Scientist: Which surface of the target, elongation factor P, does this nanobody cover?

Colleague: A patch of beta strands and adjoining loops, where exposed tyrosines and methionines lie among acidic side chains. Structures and outcomes here are computed, not measured: each change in binding reflects how a structure prediction model rates that variant's interface.

Scientist: Here is the target: MSVITPNQFKRGAKIELDGEPYAVVEYLHIKCGRGGANVRTKVKSLRTGAVIERTFKSDEKIKQPDFEEKEMQYMYSDGEKFYFMDTQSYEQIEIGTDGVGDNYLFMPENIMVSVQIFNGQPIGIDLPNFVELEVTETDPGLKGDTVSGGSKPATVSTGGTVNVPLFINIGDVLKIDTREQIYMERVRTAR

And the starting nanobody: QVQLQESGGGLVQPGGSLRLSCAASGFTISSSNMGWFRQAPGKEREFVAASFGKAGHTNYADSVKGRFTISTDNAKNTVYLQMNSLNSGDTAVYYCAAIPSDSGASGGRIFEPYWGQGTQVTVSS

Predicted starting complex, target first:
Amino acid sequence: MSVITPNQFKRGAKIELDGEPYAVVEYLHIKCGRGGANVRTKVKSLRTGAVIERTFKSDEKIKQPDFEEKEMQYMYSDGEKFYFMDTQSYEQIEIGTDGVGDNYLFMPENIMVSVQIFNGQPIGIDLPNFVELEVTETDPGLKGDTVSGGSKPATVSTGGTVNVPLFINIGDVLKIDTREQIYMERVRTAR
Amino acid sequence: QVQLQESGGGLVQPGGSLRLSCAASGFTISSSNMGWFRQAPGKEREFVAASFGKAGHTNYADSVKGRFTISTDNAKNTVYLQMNSLNSGDTAVYYCAAIPSDSGASGGRIFEPYWGQGTQVTVSS
């Protein structure tokens, strides 16, 4: 069994609240006037991504979760579950749509991901910060009819949608930020 | 009880071809996840190819795409690796791996593989 106190918090520290795993995103030590000290904390659920605020006493004992992260390769999906493989051990895991969330919109086959395991169970994944994806659907860019800096939606091969400059065409390969789910740059032109 | 027996390795010239076989016993490969890995001297074992049983899905390492083909013969309970356009970088011991169908767990489970003993492939002039 492992515990932590808010005195020991740093960004990314893992804590367990009400049987669920969280990561510390922000913390602020607050002196109370009569010798008490509190830590106002924002924590992000590792299961749902929800951010909540909780204030702890600075010496409160808080359970740390049995939490692991494991690098695995995404192999395929059958429409309900996603399958990941350790490329050295061939160990495989499956994670349902709840655990993958909307990451599937930007998750190409063979991408390496960080699989998040809580109490021996896979609960989610983190994508690499950037992925490269081909545009499969977008409107033609109309020259001369846009307000300066116009943009348009584009659908990529994994099904996600990002706003792109008007010069982007079907078949272009884009670098996409997976955290913000936004277009960064064109890395390869179609044809 | 589960056993995997690789065969078909040997010495081959650059540009040549070789077909590896992995005969399985103790389980049926038709709905199992089968794979090939390789390990060169002094290097870590690396993924080569996989065949995901009931899904009918296959996957390949980038270094072998277009040159290697994984296939199965369910009547012989055997998985194959056809290796074409071989080069010196393909020299390694090749291992068959399996996750038999239905290990009893569903959803969110970790499945550990069985391994064969390996067969040596050497590409040299």
């Amino acid at each position: 069994m492992s515990v932590i106190t808010p005195n020991q918090f740093k960004r990314g520290a893992k804590i367990e609240l009400d049987g669920e795993p969280y990561a510390v995103v922000e913390y602020l030590h607050i002196k109370c006037g009569r010798g008490g000290a509190n830590v106002r904390t924002k924590v992000k659920s590792l299961r749902t991504g929800a951010v909540i605020e909780r204030t702890f006493k600075s010496d409160e004992k808080i359970k740390q979760p049995d939490f692991e992260e494991k690098e695995m390769q995404y192999m395929y999906s059958d429409g309900e579950k996603f399958y990941f493989m350790d490329t050295q051990s061939y160990e495989q895991i499956e994670i349902g749509t709840d655990g993958v969330g909307d990451n599937y919109l930007f998750m190409p086959e063979n991408i390496m991901v960080s699989v998040q395991i809580f109490n021996g169970q896979p609960i989610g994944i983190d994508l690499p910060n950037f992925v490269e994806l081909e545009v499969t659907e977008t409107d033609p860019g109309l020259k001369g009819d846009t307000v300066s800096g116009g943009s348009k939606p584009a659908t990529v091969s994994t099904g996600g949608t990002v706003n792109v400059p008007l010069f982007i065409n079907i078949g272009d390969v884009l670098k996409i930020d997976t955290r913000e789910q936004i277009y960064m740059e064109r890395v390869r032109t179609a044809r | 009880q589960v056993q995997l027996q690789e065969s078909g390795g040997g010495l081959v010239q650059p540009g040549g071809s070789l077909r590896l076989s992995c005969a399985a016993s103790g389980f049926t490969i038709s709905s199992s996840n089968m794979g090939w890995f390789r390990q060169a001297p002094g290097k870590e074992r690396e993924f080569v190819a996989a065949s995901f049983g009931k899904a009918g899905h296959t996957n390949y390492a980038d270094s072998v795409k277009g040159r290697f083909t994984i296939s199965t013969d369910n009547a012989k309970n055997t998985v194959y690796l056809q290796m074409n356009s071989l080069n010196s970088g393909d020299t390694a011991v090749y291992y068959c791996a399996a996750i038999p169908s239905d290990s009893g767990a569903s959803g969110g489970r970790i499945f550990e593989p069985y391994w064969g003993q390996g067969t040596q492939v050497t590409v040299s002039s």

Numbering runs sequentially along each chain, without an antibody scheme. What does the first trial, R109T in the binder's CDR3, do?

Colleague: Predicted affinity increases, so the swap stays. The arginine only brushes target Q92, I93, E94 and Q121, and threonine brushes the first three. The benefit may be indirect: binder F37 moves from target T87 and Q88 onto M85, while binder R45 replaces M34 as a hydrogen-bond partner of target Y90.

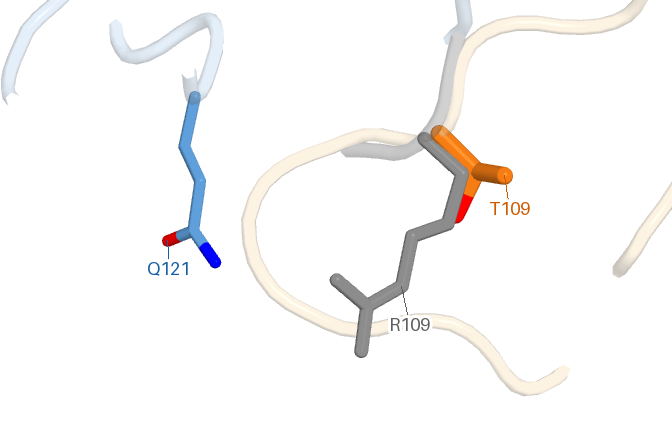
R109T near target Q121, with the old side chain gray, the new one orange and target residues blue. In every panel, a dashed line is a polar contact in that particular model; a bond that most other predictions lack is treated as absent in the text.

Scientist: Building on that, what about I99Y and F111R in CDR3?

Colleague: Predicted binding is much stronger, and both are kept. Isoleucine rests only on target Q92, whereas tyrosine also covers Y90 and E91 and hydrogen-bonds to Y90's backbone. Arginine preserves the backbone pairing with target Q92 and forms a salt bridge with E94, which phenylalanine merely lies against. Both plausibly suit this polar, acidic strand, but their shares can't be separated.

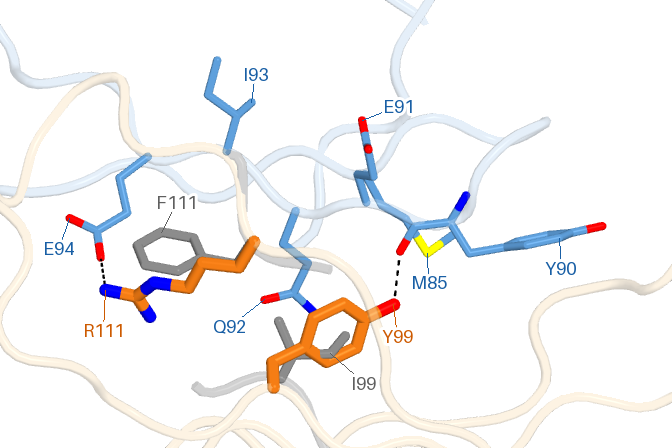
I99Y and F111R beside target Y90, E91, Q92 and E94.

Scientist: Next come F52N, A55K and N59D in CDR2, with I110S in CDR3.

Colleague: They come out far behind in the prediction and are dropped. Beforehand, binder F52 covers target M75, Y76 and Y83, A55 grazes Y76, N59 hydrogen-bonds to M75's backbone and N110, and I110 rests on E91 and I93. Afterwards the model cannot place the binder reliably, so no single swap can be blamed.

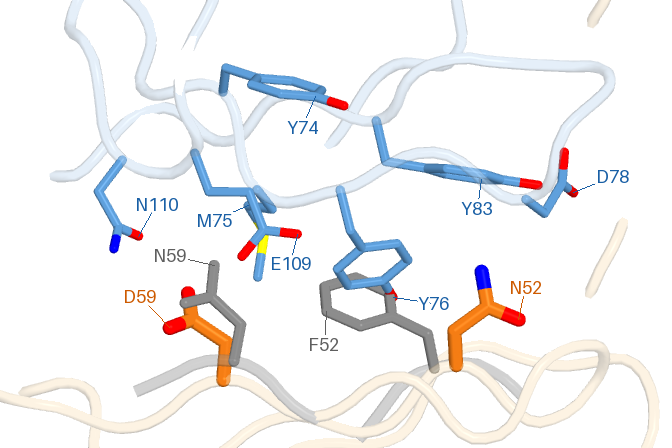
F52N and N59D near target M75, Y76, Y83 and N110.

Scientist: And K54R alone, in CDR2?

Colleague: Predicted affinity holds steady, so lysine stays. Neither side chain makes lasting contact with the target in this design.

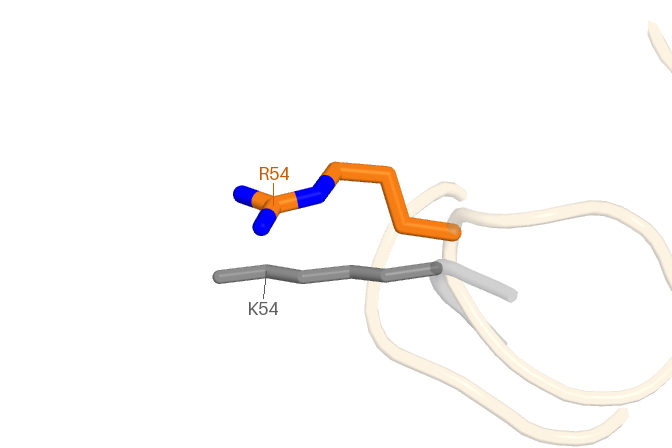
K54R, with no target residue close enough to draw.

Scientist: How does H57R fare in the same loop?

Colleague: Predicted affinity decreases sharply, and it is rejected. Both residues lie against target Y76, but only histidine hydrogen-bonds to E109. Arginine's charge might seem ideal for a glutamate, yet its length probably fits this spot poorly.

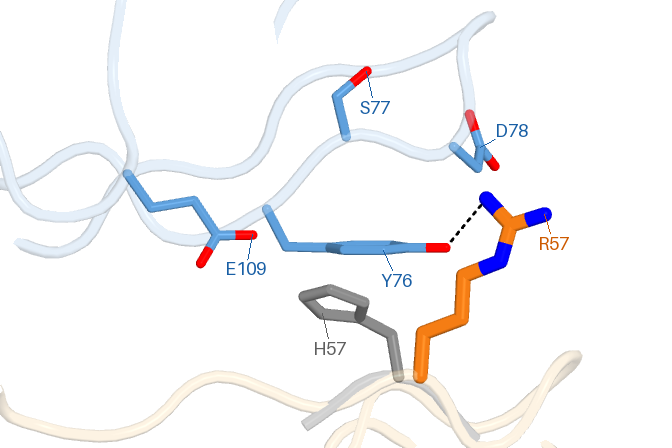
H57R beside target Y76 and E109.

Scientist: What about Y99F with E112I, in CDR3?

Colleague: The predicted effect is neutral, and neither is kept. Phenylalanine still meets target Q92 but loses Y90 and E91, including the hydrogen bond. Isoleucine barely reaches target E91, but removes a negative charge beside it. A loss and a gain may cancel, or both may be minor.

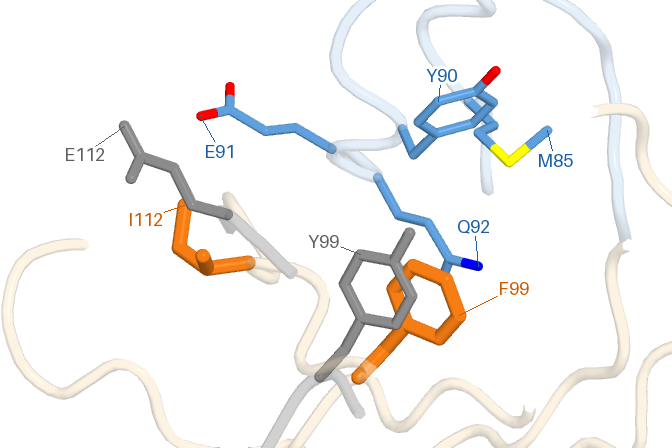
Y99F and E112I near target Y90, E91 and Q92.

Scientist: Suppose Y99F comes with F52T, N59G and G108P.

Colleague: Predicted binding is weaker, so they are set aside. Threonine touches target Y76 and D78 but leaves M75 and Y83, glycine forfeits both of binder N59's hydrogen bonds, and phenylalanine again loses Y90. Proline, like the glycine it replaces, only skims the target. Binder H57 also releases target E109, so loosening of CDR2 is a plausible cause.

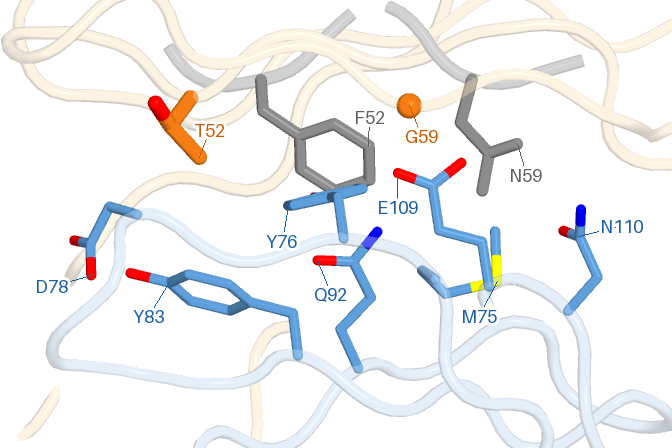
F52T and N59G near target M75, Y76, E109 and N110.

Scientist: What happens when A55V accompanies H57R?

Colleague: The predicted effect is negative, and both are discarded. Valine sits against target Y76 and D78, where alanine just grazes Y76. Arginine bonds to the backbone of target S77, but histidine's contacts with Y76 and E109 vanish. Both H57R variants lack the E109 bond, suggesting that it matters.

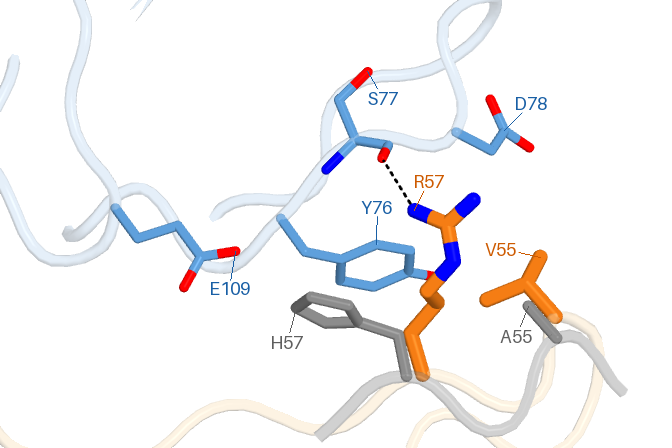
A55V and H57R near target Y76, S77, D78 and E109.

Scientist: Now take N33D in CDR1, with F52P, K54R and E112K.

Colleague: This set comes out ahead in the prediction and becomes the best design so far. Binder residue 33 trades a hydrogen bond to target Q92 for packing on Y76. Proline keeps only Y76 of phenylalanine's partners. Binder R54 now forms a salt bridge with target D78 and a hydrogen bond to Y83, while lysine replaces a like charge beside target E91. Binder R111 also gains a bond to target Y76.

Scientist: Yet K54R alone changes nothing in the prediction.

Colleague: The smaller proline may let the loop bring arginine within reach, though no individual swap can take the credit.

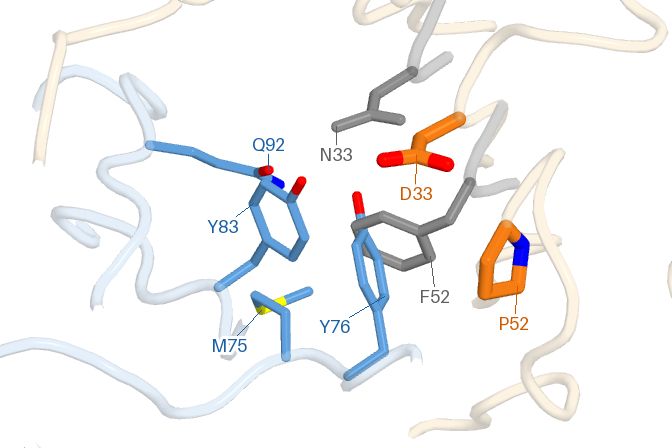
N33D and F52P near target M75, Y76, Y83 and Q92.

Scientist: From that design, what do A105V and I110T do in CDR3?

Colleague: Predicted binding is much the same, and neither is adopted. Valine loses alanine's faint touch on target E94. Threonine rests on target E91 as isoleucine does, so that spot apparently tolerates some polarity.

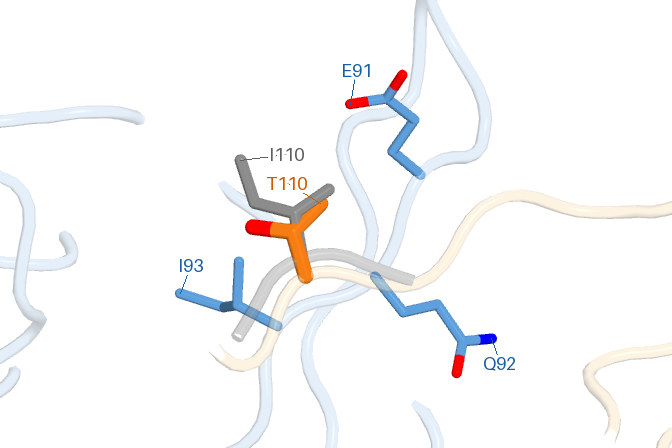
I110T beside target E91, Q92 and I93.

Scientist: And D33T together with Y99H?

Colleague: The predicted effect is strongly negative, so both go. Threonine stays on target Y76 and adds a hydrogen bond, while histidine retains tyrosine's contacts with Y90 and Q92. However, binder R111 loses hydrogen bonds to target Y76 and Q92. The pair may unsettle that arginine, but either swap could be responsible.

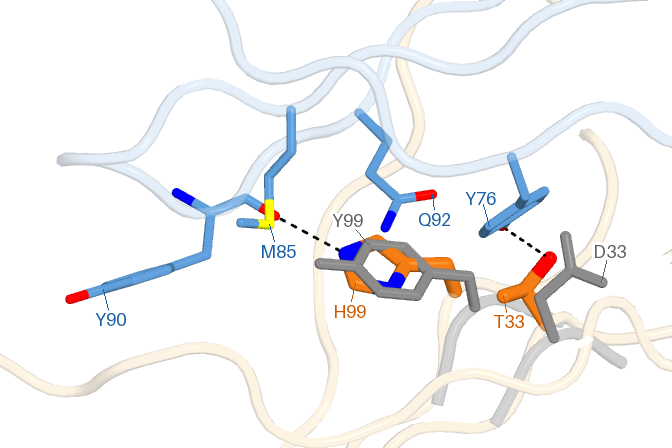
D33T and Y99H near target Y76, Y90 and Q92.

Scientist: What about A105I by itself?

Colleague: Predicted affinity hardly moves, and alanine remains. It only grazes target E94, and the bulkier isoleucine finds no stable partner.

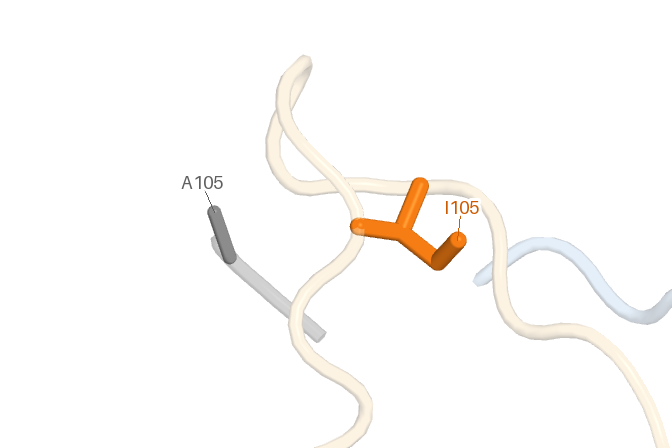
A105I, with the old binder laid onto the new pose and no target residue close enough to draw.

Scientist: How do G108D and I110P do in that loop?

Colleague: Predicted binding is far weaker, and they are rejected. Binder G108 pairs backbone to backbone with target E94, whereas aspartate makes no lasting contact. Proline leaves target E91 for M112 as the pose shifts. Acid near acid, or proline's constrained backbone, could disrupt CDR3's pairing with the strand.

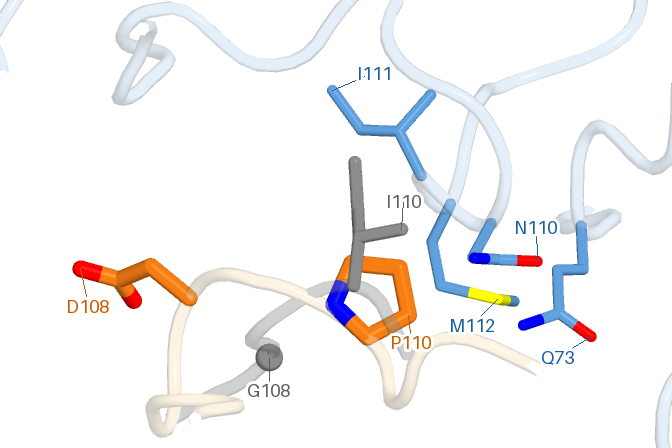
G108D and I110P near target N110, I111 and M112, with the old binder laid onto the new pose.

Scientist: And A105R?

Colleague: The prediction is essentially level, so it isn't kept. Despite its charge, arginine doesn't engage target E94, which alanine brushes. Like valine and isoleucine there, it probably faces solvent.

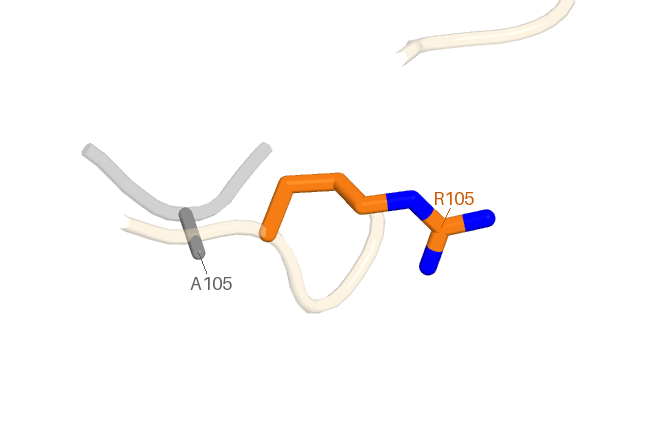
A105R, with no target residue close enough to draw.

Scientist: Back in CDR2, what does P52K do?

Colleague: Predicted affinity is about unchanged, and proline stays. Lysine extends the contact from target Y76 to S77 and D78, but binder R54 loses its salt bridge to D78. The two positive side chains may compete for one acid.

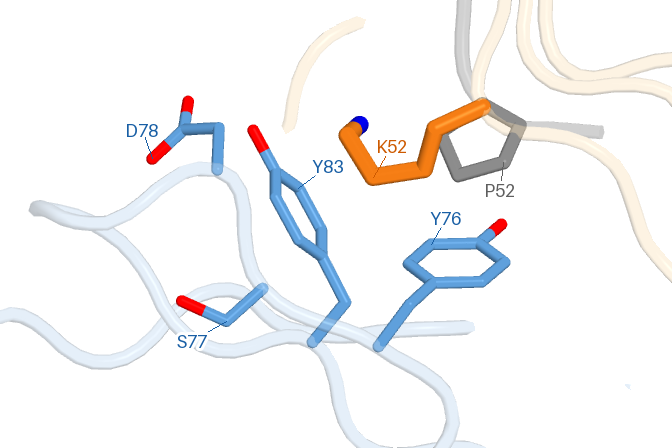
P52K beside target Y76, S77 and D78.

Scientist: And T58I, further along that loop?

Colleague: It comes out neither ahead nor behind in the prediction and is left out. Either residue only skims target E109. Binder R54's salt bridge disappears again, so it seems dispensable.

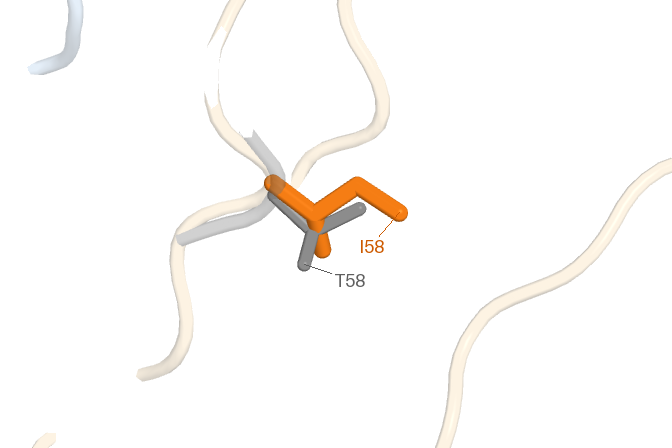
T58I, with no target residue close enough to draw.

Scientist: What about Y99N in CDR3?

Colleague: Predicted affinity decreases greatly, so tyrosine stays. It bonds to target Y90's backbone and lies on Q92, while asparagine yields no trustworthy pose. Since the histidine variant also falls behind, and phenylalanine holds level in one combination, a large aromatic ring may matter more than the hydrogen bond.

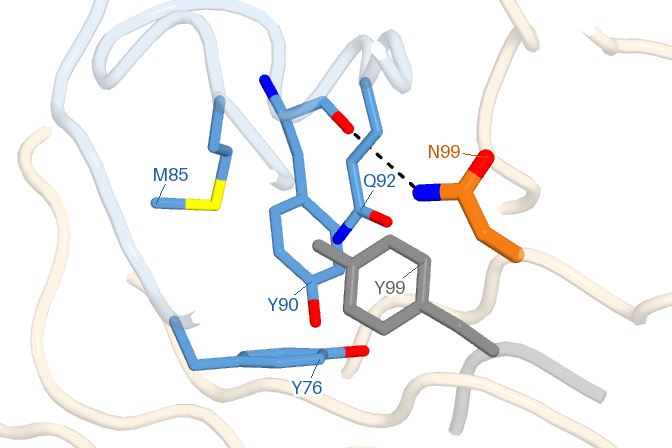
Y99N near target Y76, Y90 and Q92.

Scientist: Which design is best overall?

Colleague: The one carrying N33D, F52P, K54R, I99Y, R109T, F111R and E112K. Its predicted binding is far stronger than the start's, and the model is confident in its interface.

Its sequence is: QVQLQESGGGLVQPGGSLRLSCAASGFTISSSDMGWFRQAPGKEREFVAASPGRAGHTNYADSVKGRFTISTDNAKNTVYLQMNSLNSGDTAVYYCAAYPSDSGASGGTIRKPYWGQGTQVTVSS

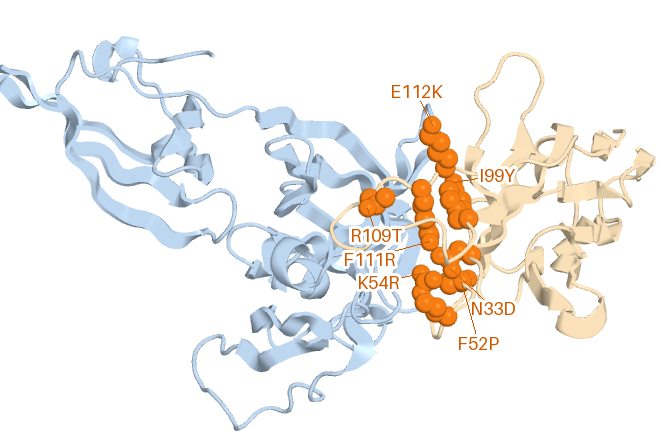
The final complex, with the target pale blue, the binder pale orange and side chains that differ from the start as orange spheres.

Scientist: So what does this target want from a binder?

Colleague: Along target Y90 to E94, the predictions favor a large aromatic at binder 99, backbone pairing through G108 and R111, and R111's long polar side chain reaching target Y76 and Q92. Binder K112 suits the acidic target E91, though its benefit is never isolated. Binder F37, R45, P113 and W115 surround target Y90, and F47 covers M75.

Across the patch, they favor compact binder residues at 33, 50 and 52 against target Y76, though 52 also accepts lysine, and short hydrogen-bonding side chains at H57 and N59 for target E109 and N110. Binder R54 can reach target D78 and Y83, while binder 58 and 105 offer little in these trials. The predictions argue against arginine at binder 57 and asparagine at 99, and against pairing D33T with Y99H or G108D with I110P. Even on this acidic surface, positive charge seems useful only where the side chain fits.